Substitutions in a minibinder against Helicobacter Tae4

The target is the type VI secretion amidase effector Tae4 from Helicobacter, or possibly one domain of it: MVGGTPLSEYINYKNFFGRSAGYADYSNTCALQVSYALNYGGMPIKDSISRDKTKRPKGFENVTILQGTDNHNYITGVINITSFLQLKSFWGNADEPYNPKTMTTKQENINFYNNEFSKFDKSGVVAMIISGWSNADGHITLWNGKDKKFLDNFNYLLDVRDIVIIKKLYFWELL

The starting binder has 63 residues: MLTEDELKGDDMSPEERAVLIKASRFVLAYLMAGNSPAAEEALRRMEEAEEEFRRLRRERRRR

The binder lays its first helix across a largely hydrophobic site. The target contributes a helix bearing Gln33, Tyr36, Ala37 and Tyr40, loops bearing Gly41 to Met43 and Trp91, strand residues including Val125 and Leu142, and the end of its chain, Trp172 to Leu175. All structures and binding outcomes here are computed, and none is measured. Each mutant is compared with the template, meaning the best design so far.

The first mutant, p.Ser24Tyr, replaces a serine in the binder's first helix that rests against target Gly41 and hydrogen bonds to target Trp91. Adding this substitution is predicted to make binding much weaker. The mutant cannot be placed reliably on the target, so its contacts are unknown. A large ring probably does not fit where serine makes its close polar contact.

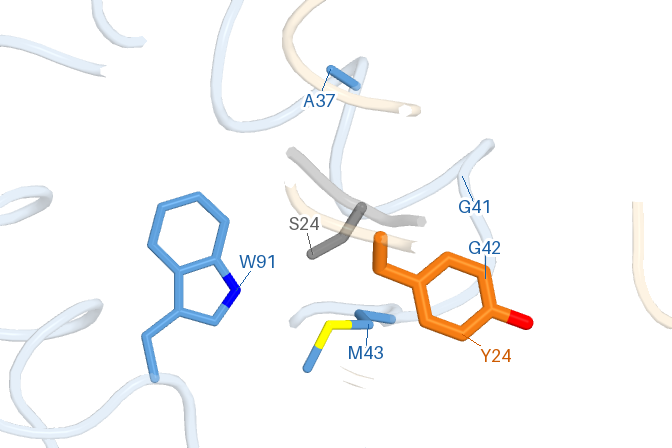
The p.Ser24Tyr site, with the old side chain in gray, the new one in orange, and target residues including Gly41, Met43 and Trp91 in blue. Throughout, dashed lines are the polar contacts of just the one model drawn; the text goes by what most predictions agree on, which may be fewer bonds.

Next door, p.Arg25Phe replaces an arginine that lies against target Trp91 and Trp172 and hydrogen bonds to the backbone of Glu173. The predicted outcome is a large loss of affinity. Phenylalanine meets target Gly124, Val125 and Leu174 instead, while binder Ser24 loses both its partners and binder Ala29 leaves target Leu142. The ring cannot supply the hydrogen bond, and it seems to unsettle its neighbors too.

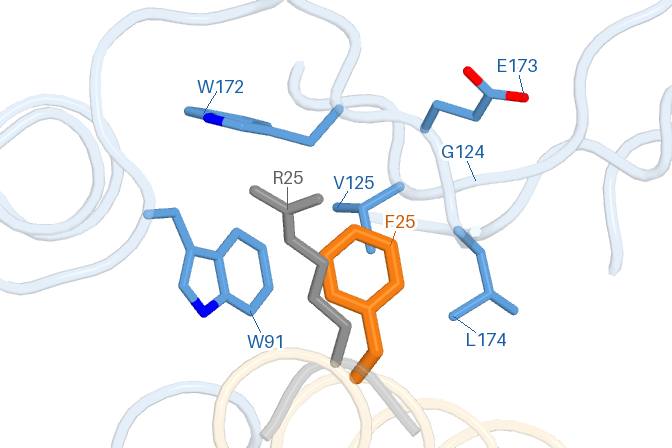
The p.Arg25Phe substitution with target Trp91, Gly124, Val125, Trp172, Glu173 and Leu174.

Binder Ile21, a turn earlier, sits against target Met43 and Trp91, and p.Ile21Leu exchanges it for its isomer. Compared with the template, this mutant shows a large loss of computed affinity. Leucine keeps Met43 but trades Trp91 for Phe90, and binder Met1, Ser24 and Leu28 each give up a contact. Moving the side chain's branch point may spoil a close fit against the tryptophan.

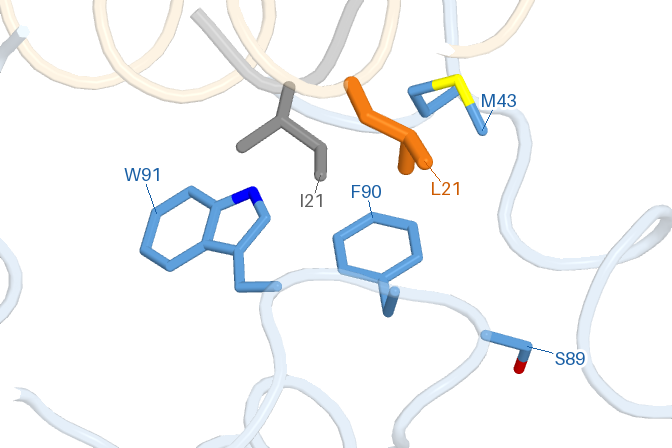
The p.Ile21Leu substitution beside target Met43, Phe90 and Trp91.

With p.Arg25Asn, a short amide replaces the arginine that reaches target Trp91, Trp172 and the Glu173 backbone. The binder is now expected to bind far less readily. No trustworthy bound arrangement emerges. Asparagine can donate hydrogen bonds, but it is probably too short to cover the tryptophans and reach that backbone.

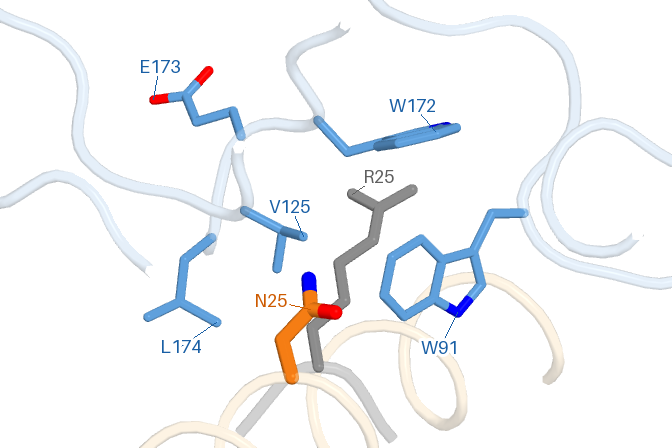
Target Trp91, Trp172 and Glu173 around p.Arg25Asn.

The p.Arg17Lys substitution keeps the positive charge early in the first helix, where arginine hydrogen bonds to the backbone of target Ser89. This mutant is modelled as a worse binder than the template. Lysine makes the same bond, although the binder's Met1 loses touch with the target's Met1. The local contacts do not explain the decline.

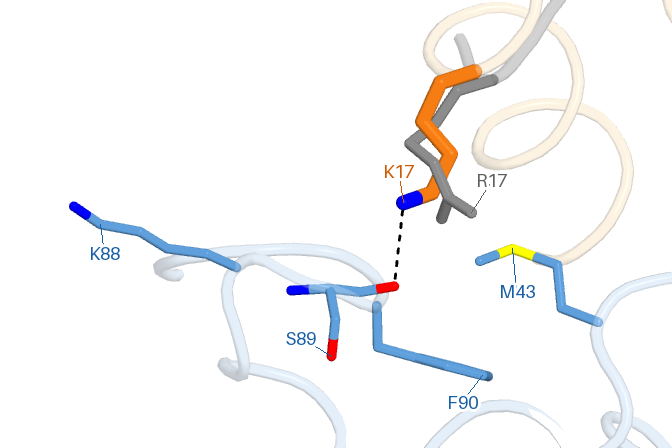
The p.Arg17Lys substitution near target Met43, Lys88, Ser89 and Phe90.

Toward the other end of that helix, p.Leu31Ile changes a leucine that contacts target Tyr36. Following this substitution, the binder is predicted to bind more strongly, and the mutant becomes the template. Isoleucine keeps Tyr36 and adds target Leu7, Ile11, Gln33 and Ala37, while binder Tyr30 also reaches target Leu7. Branching nearer the backbone appears to fill this mostly nonpolar patch more completely.

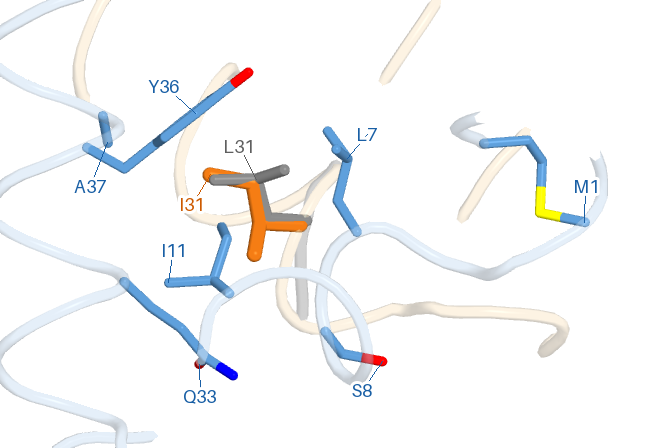
The p.Leu31Ile substitution among target Leu7, Ile11, Gln33, Tyr36 and Ala37.

In the binder's second helix, p.Arg45Tyr replaces an arginine that hydrogen bonds to the backbone of target Leu175. Adding it is expected to weaken binding greatly. Tyrosine leans on Leu175 without the bond, and binder Ala29 gains contact with target Leu174. Nonpolar contact seems a poor exchange for a charged donor at the end of the target chain.

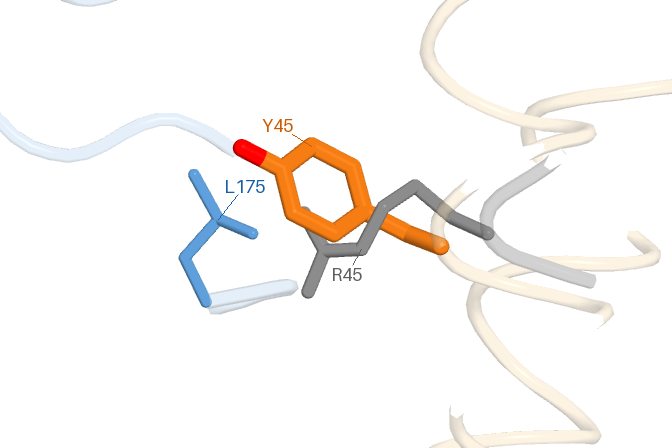
The p.Arg45Tyr substitution next to target Leu175.

The p.Gly34Asn substitution adds a side chain in the loop after the first helix, where glycine only grazes target Pro6 and Ser8. The prediction is a large loss of affinity. Asparagine brushes target Gly4 and Thr5 instead, and binder Ser24, Val27 and Ala29 pick up contacts elsewhere. These changes offer no clear reason for the loss.

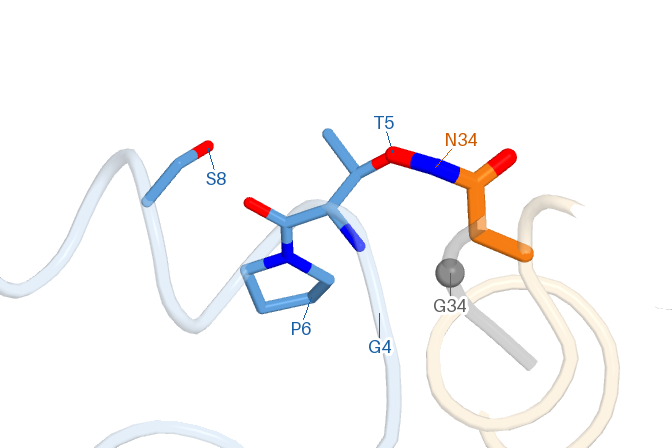
Target Gly4, Thr5, Pro6 and Ser8 around p.Gly34Asn.

In p.Ser24Leu, an aliphatic side chain replaces the serine that touches target Gly41 and bonds to Trp91. Against the template, the mutant shows a steep drop in predicted affinity. Leucine contacts target Leu38, Gly41 and Met43, but the hydrogen bond is gone. So are a salt bridge from binder Glu4 to target Lys46 and the contact of binder Leu20 with target Gly42. Together with the tyrosine result, this suggests that position 24 needs to be small and able to bond to Trp91.

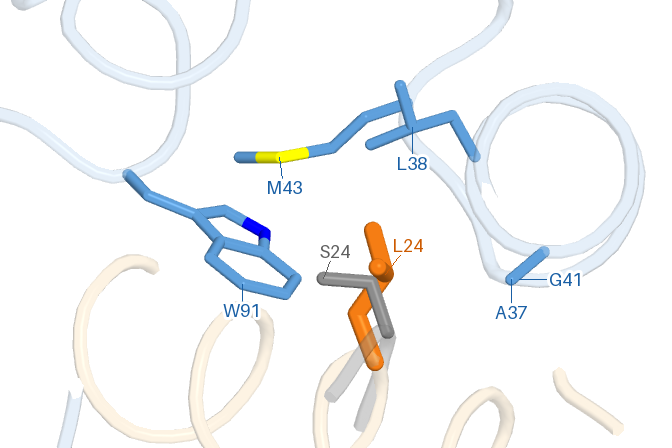
The p.Ser24Leu substitution with target Leu38, Gly41, Met43 and Trp91.

The p.Arg25Leu mutant puts a branched hydrocarbon where arginine meets target Trp91, Trp172 and the Glu173 backbone. As modelled, the binder now binds much less readily. Leucine retains Trp91 and finds Val125 and Leu174, but misses Trp172 and the backbone bond. Binder Phe26 also leaves target Leu175, though Ser24 gains target Leu38. Aromatic, amide and aliphatic replacements all fare badly, probably because none combines arginine's reach with its hydrogen-bonding tip.

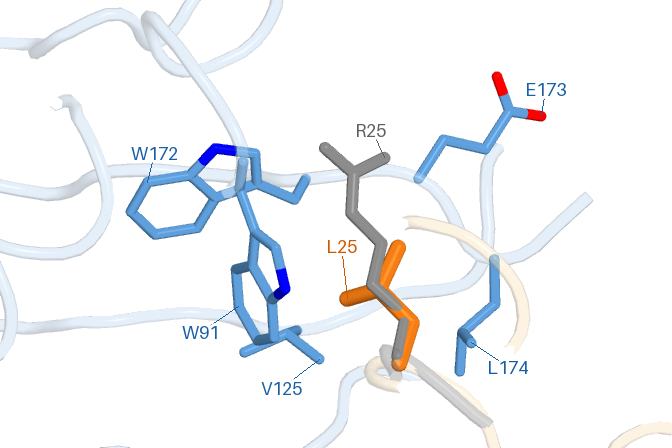
The p.Arg25Leu substitution among target Trp91, Val125, Trp172, Glu173 and Leu174.

Back in the loop, p.Gly34Thr replaces the glycine that skims target Pro6 and Ser8. This mutant is predicted to be about as good a binder as the template, which stays in place. Threonine hydrogen bonds to target Ser8, and binder Leu28 and Ala29 gain target Trp91 and Leu174, respectively. Those gains may be offset by the loss of binder Glu4's salt bridge and of Ser24's contact with target Gly41.

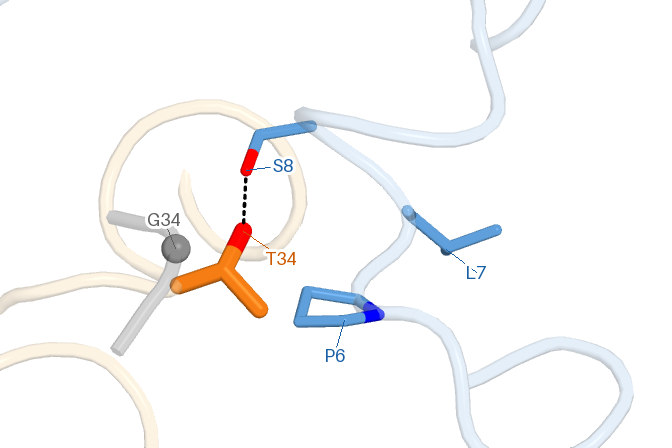
The p.Gly34Thr substitution beside target Pro6, Leu7 and Ser8.

The p.Leu7His substitution lies in the binder's opening loop, where leucine touches target Gly42. Following it, the binder is expected to bind about as strongly as before, and the change is not kept. Histidine contacts both Gly42 and Pro44 of the target, which suggests a tolerant position where either side chain serves.

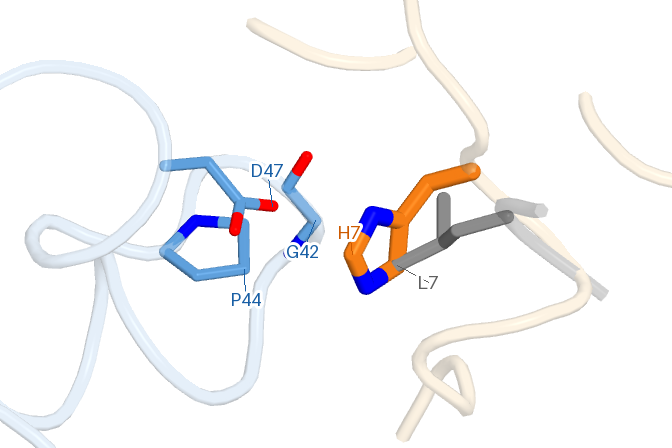
Target Gly42, Pro44 and Asp47 around p.Leu7His.

With p.Gly34Val, a branched nonpolar residue replaces the loop glycine lying just within reach of target Pro6 and Ser8. Adding it should make little difference to computed binding, so the template stands. Valine makes only glancing contact with Ser8. The gains and losses elsewhere match those with threonine, and binder Tyr30 also leaves target Leu7. Glycine thus appears dispensable, and the asparagine result remains unexplained.

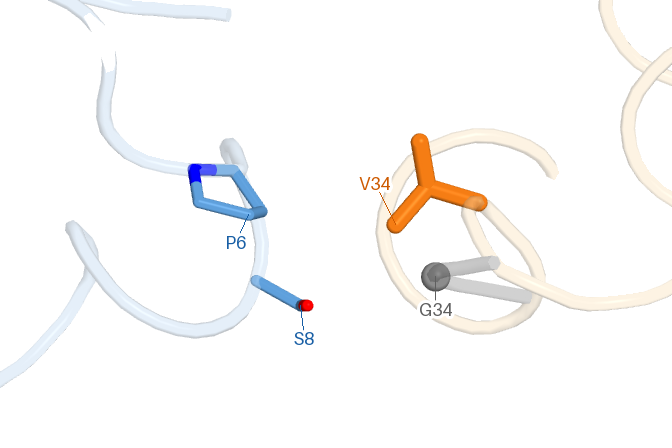
The p.Gly34Val substitution near target Pro6 and Ser8.

The p.Ala23Ser substitution adds a hydroxyl to a first-helix alanine that scarcely meets target Gly41. The predicted outcome is a large loss of affinity. Serine is just as marginal a contact, but its neighbors rearrange. Binder Ser24 shifts from target Gly41 toward Met43 and Trp91, Val27 gains Gly41, and binder Leu28 and Tyr30 lose target Gln33 and Leu7, respectively. Serine favors helices less than alanine does and may alter how this one seats.

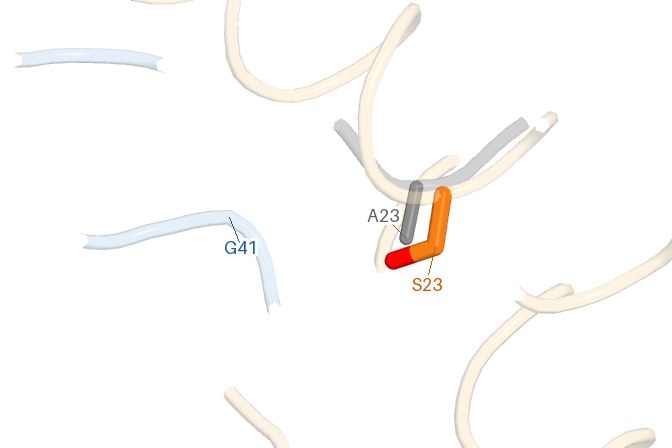
The p.Ala23Ser substitution opposite target Gly41.

One turn along, p.Val27Leu lengthens a side chain that rests on target Ala37. Compared with the template, the mutant shows a gain in predicted affinity, and it becomes the new template, carrying p.Leu31Ile with it. Leucine holds Ala37 and extends to target Tyr40, while binder Ser24 gains target Leu38. The extra carbon probably lets it span a turn of the target helix, and leucine's preference for helices may also help.

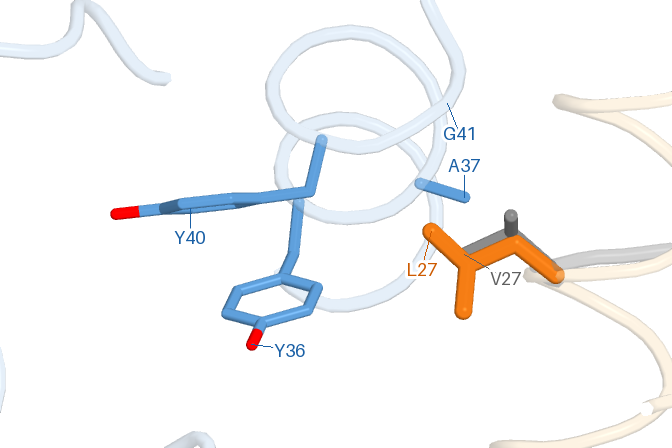
The p.Val27Leu substitution with target Tyr36, Ala37, Tyr40 and Gly41.

In p.Ile21Phe, an aromatic ring replaces the isoleucine lying against target Met43 and Trp91. The binder is now predicted to bind far less readily. Like leucine at this position, phenylalanine contacts Met43 and Phe90 and gives up Trp91. A new hydrogen bond from binder Arg25 to the Trp91 backbone does not compensate. Both replacements suggest that isoleucine's fit against the tryptophan matters.

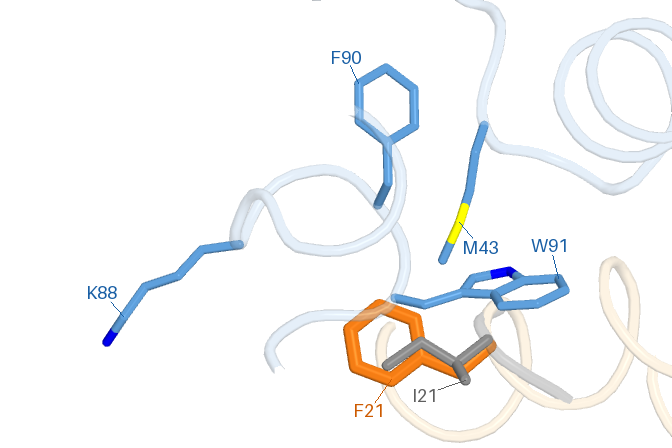
Target Met43, Lys88, Phe90 and Trp91 around p.Ile21Phe.

The p.Arg17Lys substitution recurs on the current template, where the arginine hydrogen bonds to the backbone of target Lys88. This mutant is modelled as about as good a binder as the template and is not carried forward. Lysine preserves that bond and also touches target Met43 and Ser89. The added contact may be why it is tolerated here, so its effect seems to depend on the surrounding design.

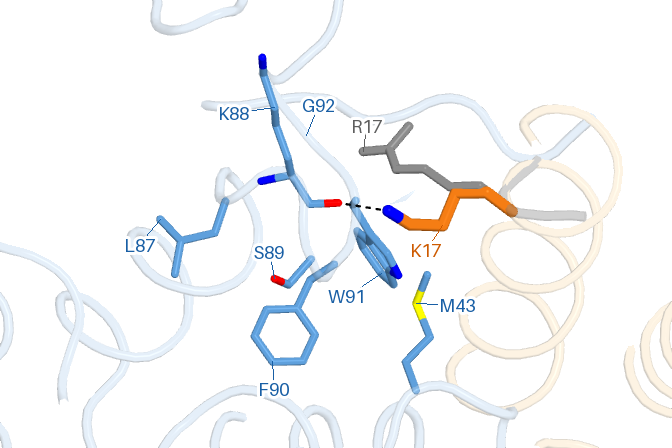
The p.Arg17Lys substitution with target Met43, Lys88, Ser89 and Trp91.

The best design overall carries p.Val27Leu and p.Leu31Ile. It is predicted to bind far better than the starting binder, and its interface is modelled with confidence.

Its sequence is: MLTEDELKGDDMSPEERAVLIKASRFLLAYIMAGNSPAAEEALRRMEEAEEEFRRLRRERRRR

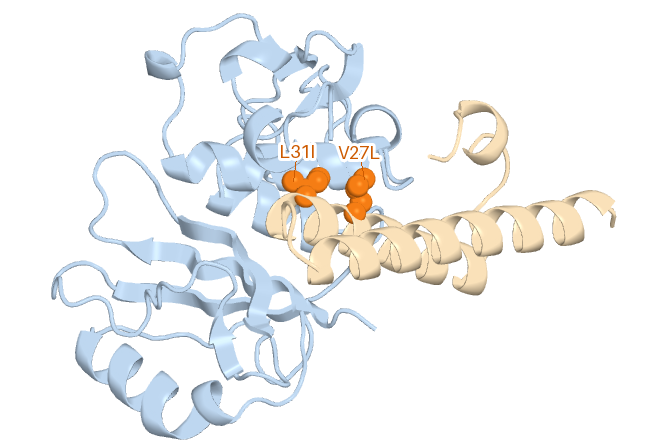
The whole final complex, with the target in pale blue, the binder in pale orange, and the p.Val27Leu and p.Leu31Ile side chains as orange spheres.

The predictions favor a helix with a closely fitted aliphatic face. Binder Leu27 spans target Ala37 and Tyr40, Ile31 fills the patch around target Leu7, Ile11 and Tyr36, and Ile21 fits against target Met43 and Trp91. Binder Leu20, Phe26, Leu28, Ala29, Tyr30 and Met32 supply much of the remaining contact, though none is varied here. Polar anchors appear just as important: a small serine at 24 for target Trp91, and long arginines at 25 and 45 for the backbones of target Glu173 and Leu175.

The predictions disfavor bulk at binder position 24, leucine or phenylalanine at 21, serine at 23, asparagine at 34, and every tested replacement of Arg25 or Arg45. They allow histidine at 7, threonine or valine at 34 and, in the final design, lysine at 17, all without benefit. What they reward is modest reshaping of the nonpolar side chains facing the target helix, with the anchoring hydrogen bonds left intact.